Reshaping a minibinder against a Rhodonellum DUF4174 protein

The surface this binder covers on the DUF4174 domain-containing protein from Rhodonellum spans a helix and the neighbouring loops and strands, mixing greasy side chains with charged ones. The binder has 63 residues, forming three helices and a short tail. All structures and binding outcomes here come from computation, and none has been measured.

Target sequence: MGLYWMILAMMMMAGQDNDLKLEDLKWKNRVVLFFPEGGEQELDFTDSLLLEMKDRKLALFVFEGSPFTNHEKTFSLNEIDQLQKRYQMGSTKSCWVLIGLDGGVKLRREGNLDMDLVFKTIDSMPMRVSEKKEISSITIQLIYY

Starting binder: QDSLSDEERYILYIIIRIYRENPGSFSDEEKELFKELAEAYKNGNPDVIEKVQEVSEEMPFLF

Folding the sequences together gives this model.
């Protein structure tokens, strides 16, 4: 990518930081949506925790209060509204969901976000087991049979 | 859609590998879906993405 395109891309990123939709993440990321309520859980994202999330292609989105994501983009305001309706569903308690690569809900819980349960659940998926067997970068490049 | 992205190719390869490594773990109906996916993938069939969607709907436990 030339210097001209890098400059243009940086200008566009500055104008597009909140245009993400959940559908854009299908087959790219596993997703956690966390809707804290009342006393917010204090989340401490150590370097180790962030690497464990990245290794699993897990994008976390914390809504309301102290918003957070480890993804490069944020959801649009309209998408946030739709996600709250679909996944928070008027709950008066903290709640969170884990969404698999296929866009399906794999866990739904009330209360504090439990990242150990999230990782354990992802690690049990056949897709994740197969991914770990293909650690080498060679498999990403060659699917031309 | 005339070619698949590197990311799409990786996902397809990993899905197909699940079946290749565990052929006895699936019903006859599930095996047929994997075989259809593998054939569409091998031939560069443009409907391969639709087959992935079908696999995910029939076997959500994979993902």

Initially, the binder's first helix lies along the target helix around Met127, while its third helix and tail meet the target's Trp27. Every swap is in the binder, and each design is built on and compared with the current lead, beginning with the starting binder.

What happens with Gln53→Leu and Phe63→Leu? Predicted binding is greatly reduced. In the lead, Gln53 hydrogen-bonds to target Lys26, and the tail's Phe63 rests against target Trp27, Asp102 and Met127. Leucine offers neither a polar group nor a flat ring, so either swap could matter, but the variant has no reliable placement to inspect.

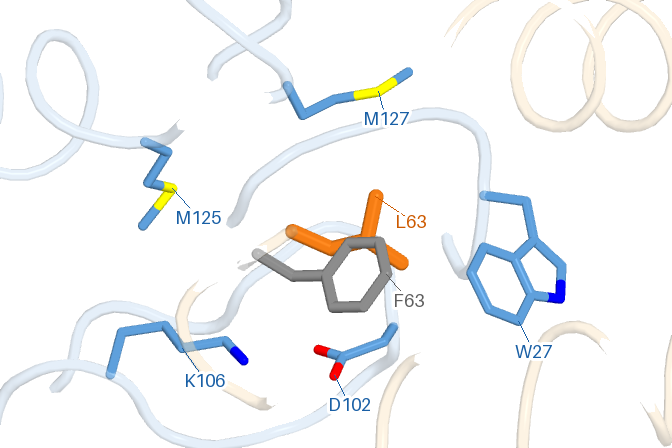
Phe63→Leu near target Trp27, Asp102 and Met127, with the old side chain gray, the new one orange and target residues blue. In every panel, a dashed line is a polar contact in that particular model; only those that persist from model to model count as bonds in the text.

How do Tyr13→Phe and Phe63→His fare? The design ranks far worse, and its position on the target is uncertain. Tyr13, on the first helix, had leaned on target Glu134 and now lacks its hydroxyl. Histidine keeps a ring at 63, but a smaller, more polar one that may suit the greasy neighbours less well.

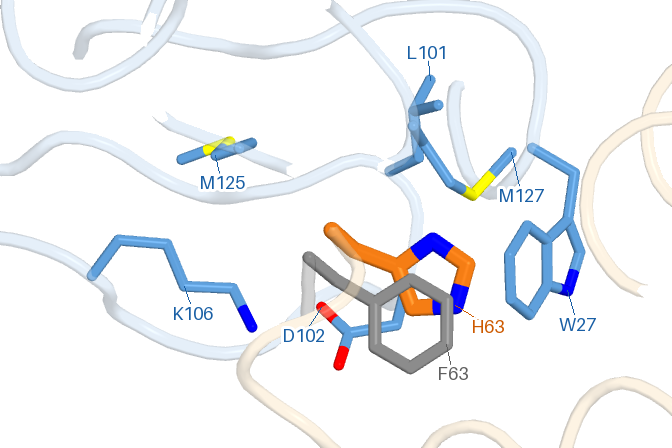
Phe63→His beside target Trp27, Asp102 and Met127.

What about Arg9→Phe and Arg17→His, both on the first helix? Predicted affinity decreases sharply. Position 9 only grazes the target before and after. Arg17 had formed a salt bridge with target Glu134 and touched Lys133, whereas the shorter histidine contacts only Glu134, with a hydrogen bond. Binder Ile14 and Ile15 also lose contacts, suggesting a wider disturbance of the helix.

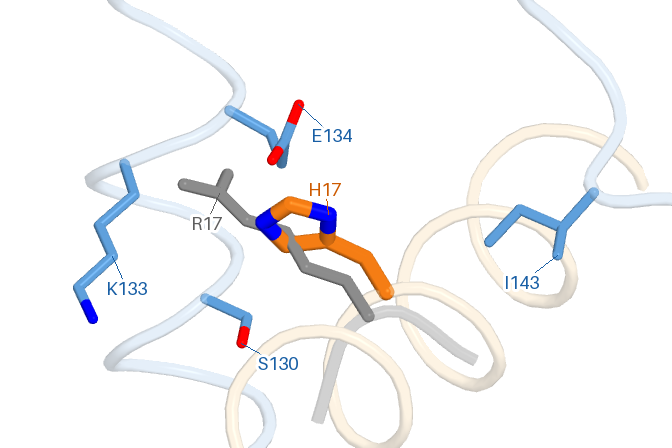
Arg17→His with target Ser130, Lys133 and Glu134.

What follows from Arg9→Leu with Phe63→Tyr? Predicted binding is much reduced, with no dependable docked arrangement. Arg9 hardly meets the target, which casts suspicion on the hydroxyl added at 63, though the pair cannot be separated.

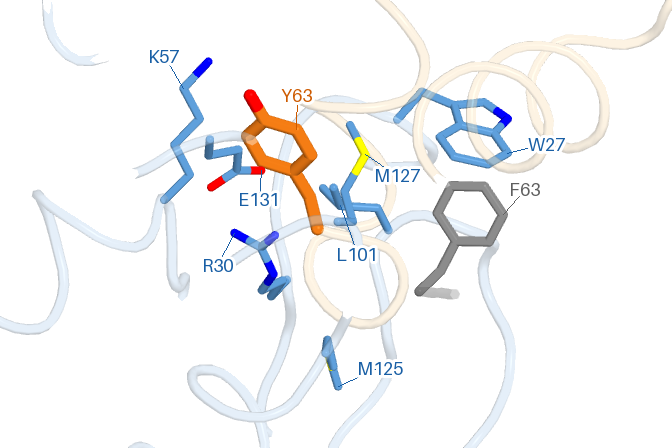
Phe63→Tyr, overlaid on the earlier design's pose, near target Trp27, Leu101 and Met127.

How does the binder respond to Ile14→Asn and Asn45→Ser? Predicted affinity increases, and both swaps enter the current lead. Ile14 lay against target Met127, Ser130, Glu131 and Glu134. Asparagine keeps the first three and the backbone bond to Ser130, and adds hydrogen bonds to Ser130 and the Glu131 backbone. Binder Tyr10 and Arg17 gain contacts, while Ile15 leaves target Met127. An amide plausibly suits this partly polar spot, although a contribution from loop position 45, away from the interface, cannot be excluded.

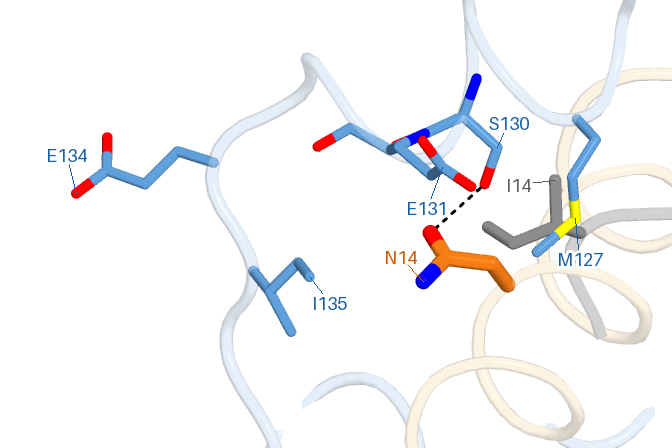
Ile14→Asn among target Met127, Ser130, Glu131 and Glu134.

What do Glu21→Asp and Lys42→Leu do? Predicted binding is essentially unchanged, so the lead stays. On the first helix, the shorter acid keeps the salt bridge to target Lys133 but no longer packs against it. Leu42, on the second helix, picks up a contact with target Ile140, without net benefit.

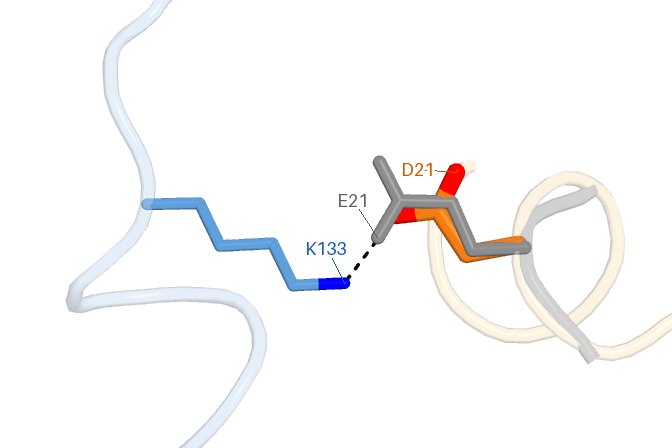
Glu21→Asp beside target Lys133.

Where do Ile18→Leu and Glu21→Asn leave the design? It ranks worse. Ile18 covered target Pro126 and Met127, while the differently branched leucine meets Pro126 and Ser130. Neutral Asn21 loses target Lys133 altogether, and binder Asn14 gives up a hydrogen bond to target Ser130. New contacts earlier in the helix apparently do not compensate.

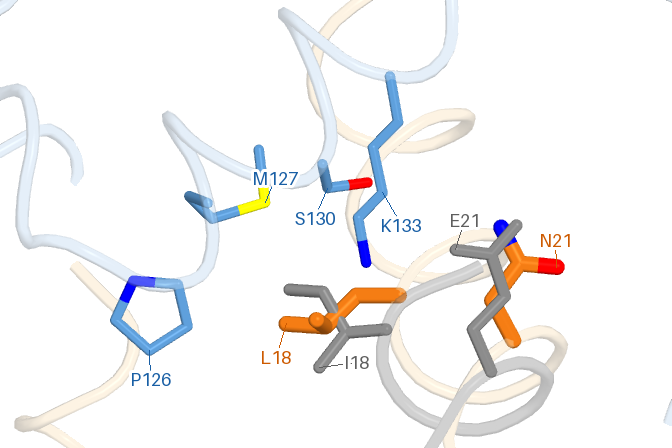
Ile18→Leu and Glu21→Asn with target Pro126, Met127, Ser130 and Lys133.

What is the effect of Tyr10→Glu and Ser56→Trp? Predicted affinity decreases steeply. Tyr10 spread across target Lys57, Glu131 and Ile135, and glutamate trades that coverage for a salt bridge to Lys57. On the third helix, Trp56 keeps target Trp27 and adds a hydrogen bond to Asp102. However, binder Gln53 and Pro60 lose their bonds to target Lys26 and Lys106, as though the bulky ring displaces this end of the binder.

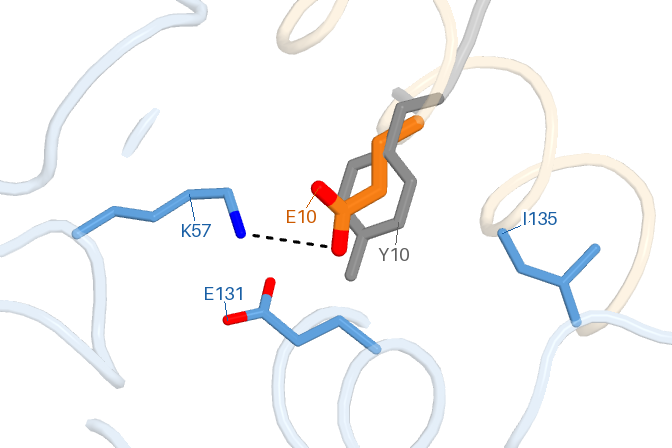
Tyr10→Glu near target Lys57, Glu131 and Ile135.

How do Arg20→Trp and Ser56→Asn compare with the lead? Predicted binding is reduced. Trp20, on the first helix, reaches target Leu142 where arginine had no lasting contact. Asn56 stays on target Trp27 and bonds to Asp102, yet the same Gln53 and Pro60 bonds vanish. Gaining that bond at 56 may cost others nearby.

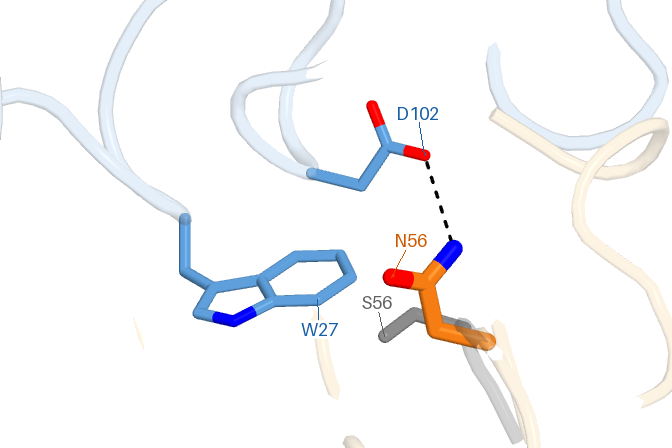
Ser56→Asn beside target Trp27 and Asp102.

What comes of Glu21→Gln with Lys35→Arg? The design ranks far worse. Glutamine replaces the salt bridge to target Lys133 with a neutral hydrogen bond, while position 35, on the second helix, stays clear of the target. Lost charge attraction may contribute, but so modest a contact change does not explain the size of the drop.

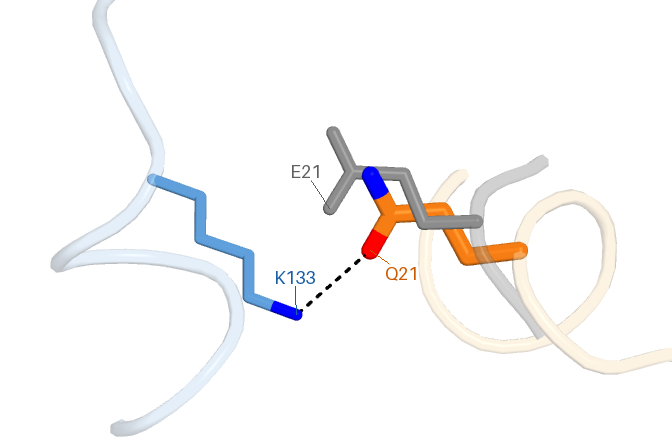
Glu21→Gln next to target Lys133.

What if Tyr19→Phe accompanies Phe63→Tyr? Predicted affinity decreases greatly. On the first helix, position 19 loses its contact with target Tyr145. Tyr63 touches the same target residues as phenylalanine, while binder Asn14 loses its backbone bond to target Ser130 and its packing on Glu131. Both Tyr63 designs fare badly, though the contacts at 63 do not show why.

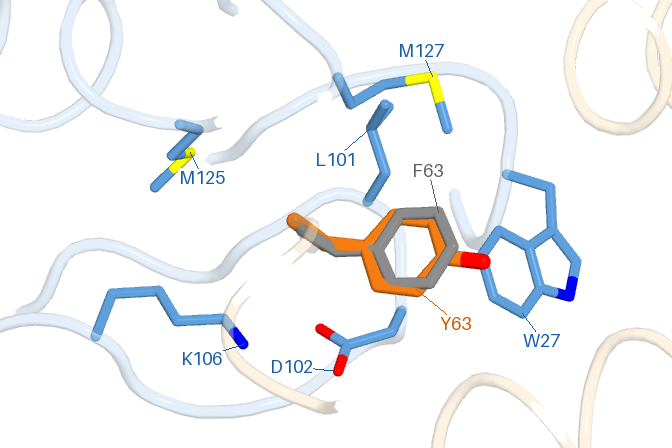
Phe63→Tyr among target Trp27, Asp102 and Met127.

How do Glu7→Asp and Phe63→Asp turn out? Predicted binding is severely reduced, and the binder cannot be placed with confidence. Glu7, early in the first helix, only brushed target Lys28. At 63, a small acid replaces a ring that lay against target Asp102 and greasy side chains, so repulsion and lost packing are both plausible.

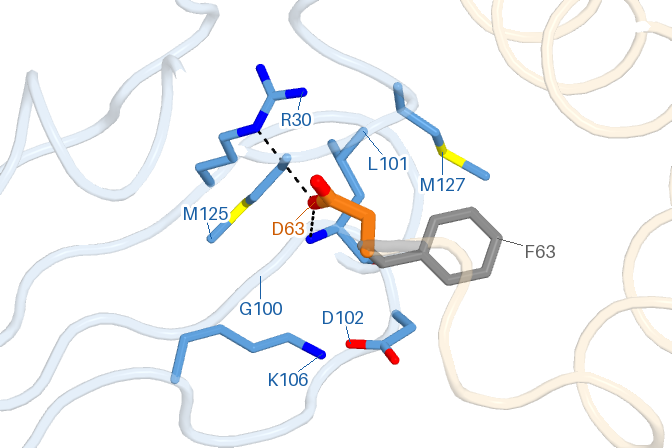
Phe63→Asp near target Leu101, Asp102 and Met127.

What happens with Tyr10→Asp and Ser56→Thr? This design ranks worse. Asp10 forms a salt bridge with target Lys57 but abandons Glu131 and Ile135, and binder Asn14 loses its backbone bond to target Ser130. Thr56 adds target Asp102 to its Trp27 contact. An acid at 10 again seems a poor exchange for a broad ring, though both such designs also enlarge 56.

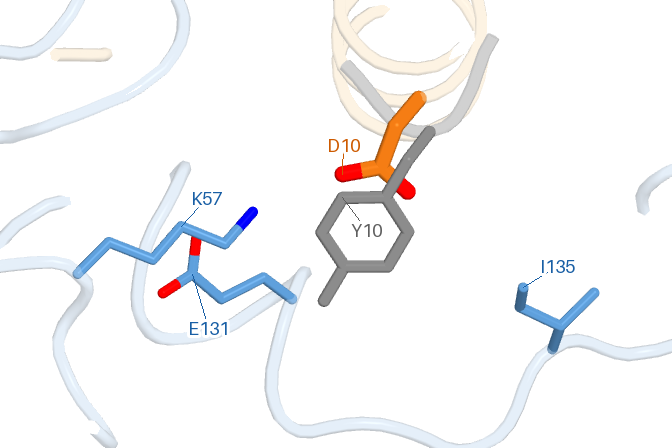
Tyr10→Asp with target Lys57, Glu131 and Ile135.

What about Arg17→Glu and Glu39→Val? Predicted binding is about the same, and the lead is retained. Arg17 had hydrogen-bonded to the target helix backbone and touched Lys133, whereas glutamate just skims target Ser130. Position 39, on the second helix, remains off the interface, and binder Ile15 regains target Met127. Arginine's contacts therefore appear dispensable here.

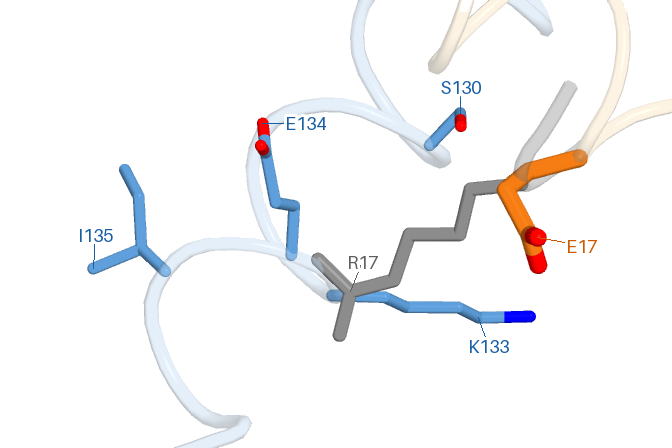
Arg17→Glu near target Ser130, Lys133 and Glu134.

How do Glu7→Asp and Val52→Leu perform? Predicted binding is improved, and this becomes the current lead. Where Glu7 brushed target Lys28, Asp7 sits against it and forms a salt bridge with Lys57. On the third helix, the larger Leu52 keeps the contact with target Trp27. Binder Tyr10 and Ile15 take up target Met127 as Ile18 and Phe63 release it, and Ile11 reaches target Leu101. Either swap could drive this resettling, but the result suggests that Phe63→Asp caused the earlier setback involving Asp7.

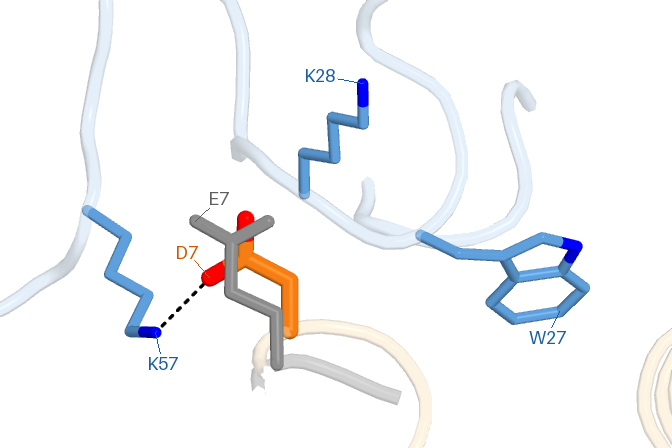
Glu7→Asp with target Trp27, Lys28 and Lys57.

What do Glu21→Asp and Ser56→Ala bring? Predicted binding is roughly unchanged, and neither is kept. Ala56 touches target Trp27 and Asp102 as serine now does, so the hydroxyl seems unnecessary. Asp21 retains only a faint contact with target Lys133, suggesting that a negative charge nearby may suffice without a close salt bridge.

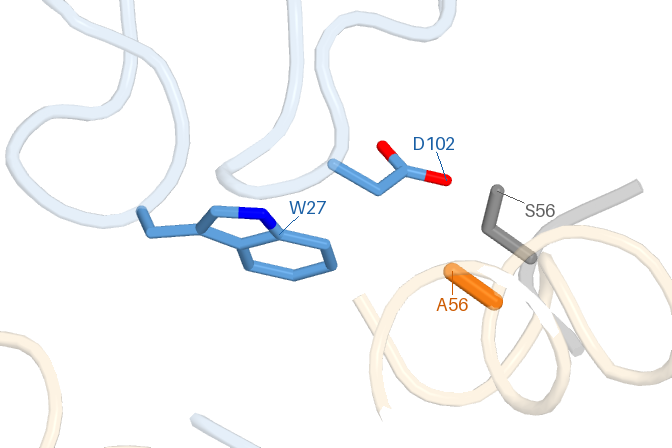
Ser56→Ala beside target Trp27 and Asp102.

What results from Arg17→His and Leu62→Val? Predicted affinity decreases. Histidine loses arginine's hydrogen bonds to target Ser130. In the tail, the smaller Val62 preserves the contact with target Pro126 and the backbone bond to Met127. Binder Phe63 gains contacts, but Tyr10 leaves target Met127. Since losing arginine was tolerated earlier, histidine itself or thinner packing at 62 may be responsible.

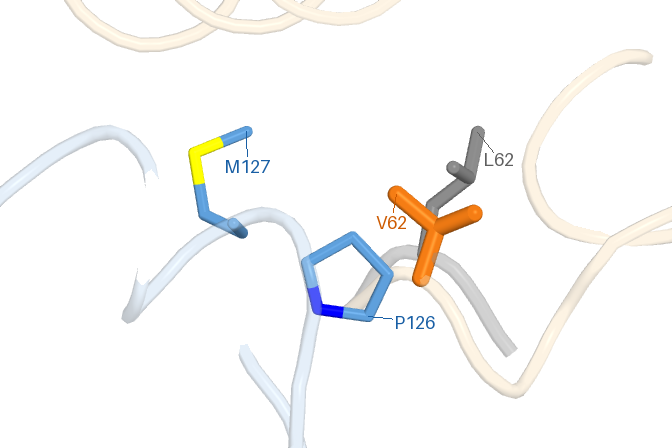
Leu62→Val against target Pro126 and Met127.

And how do the tail swaps Phe61→Tyr and Leu62→Tyr fare? The design ranks worse. Phe61 only grazed target Pro126, whereas Tyr61 lies against target Lys106. Tyr62 keeps leucine's contacts, but binder Tyr10 and Ile15 both lose target Met127. The bulkier tail may unsettle the first helix.

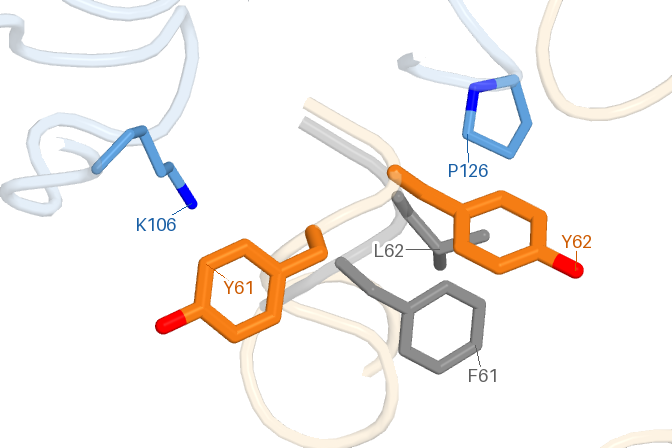
Phe61→Tyr and Leu62→Tyr near target Lys106 and Pro126.

The best design overall carries Glu7→Asp, Ile14→Asn, Asn45→Ser and Val52→Leu. It ranks far better than the start, and its interface is predicted with confidence.

Final binder: QDSLSDDERYILYNIIRIYRENPGSFSDEEKELFKELAEAYKNGSPDVIEKLQEVSEEMPFLF

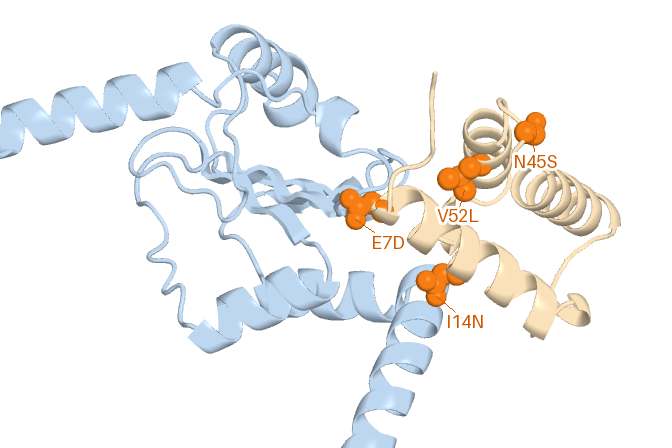
The whole final complex, with the target pale blue, the binder pale orange and side chains that differ from the start as orange spheres.

For this target, the predictions favor greasy packing bordered by polar partners, although paired swaps leave individual contributions uncertain. On the first helix, binder Tyr10, Ile11, Ile15 and Ile18 cover the patch around target Pro126 and Met127, and an amide at 14 bonds to target Ser130. Acids at binder positions 7 and 21 face target Lys57 and Lys133. Around target Trp27, the preferred binder residues are Leu52, a small serine or alanine at 56, and Phe63. Binder Gln53 bonds to target Lys26, while the backbones of binder Pro60 and Leu62 bond to target Lys106 and Met127.

Above all, the predictions argue against replacing Phe63, since every design that does so ranks far worse. They also discourage acids at 10, histidine at 17, neutral amides at 21, larger side chains at 56, and valine or tyrosine in place of Leu62.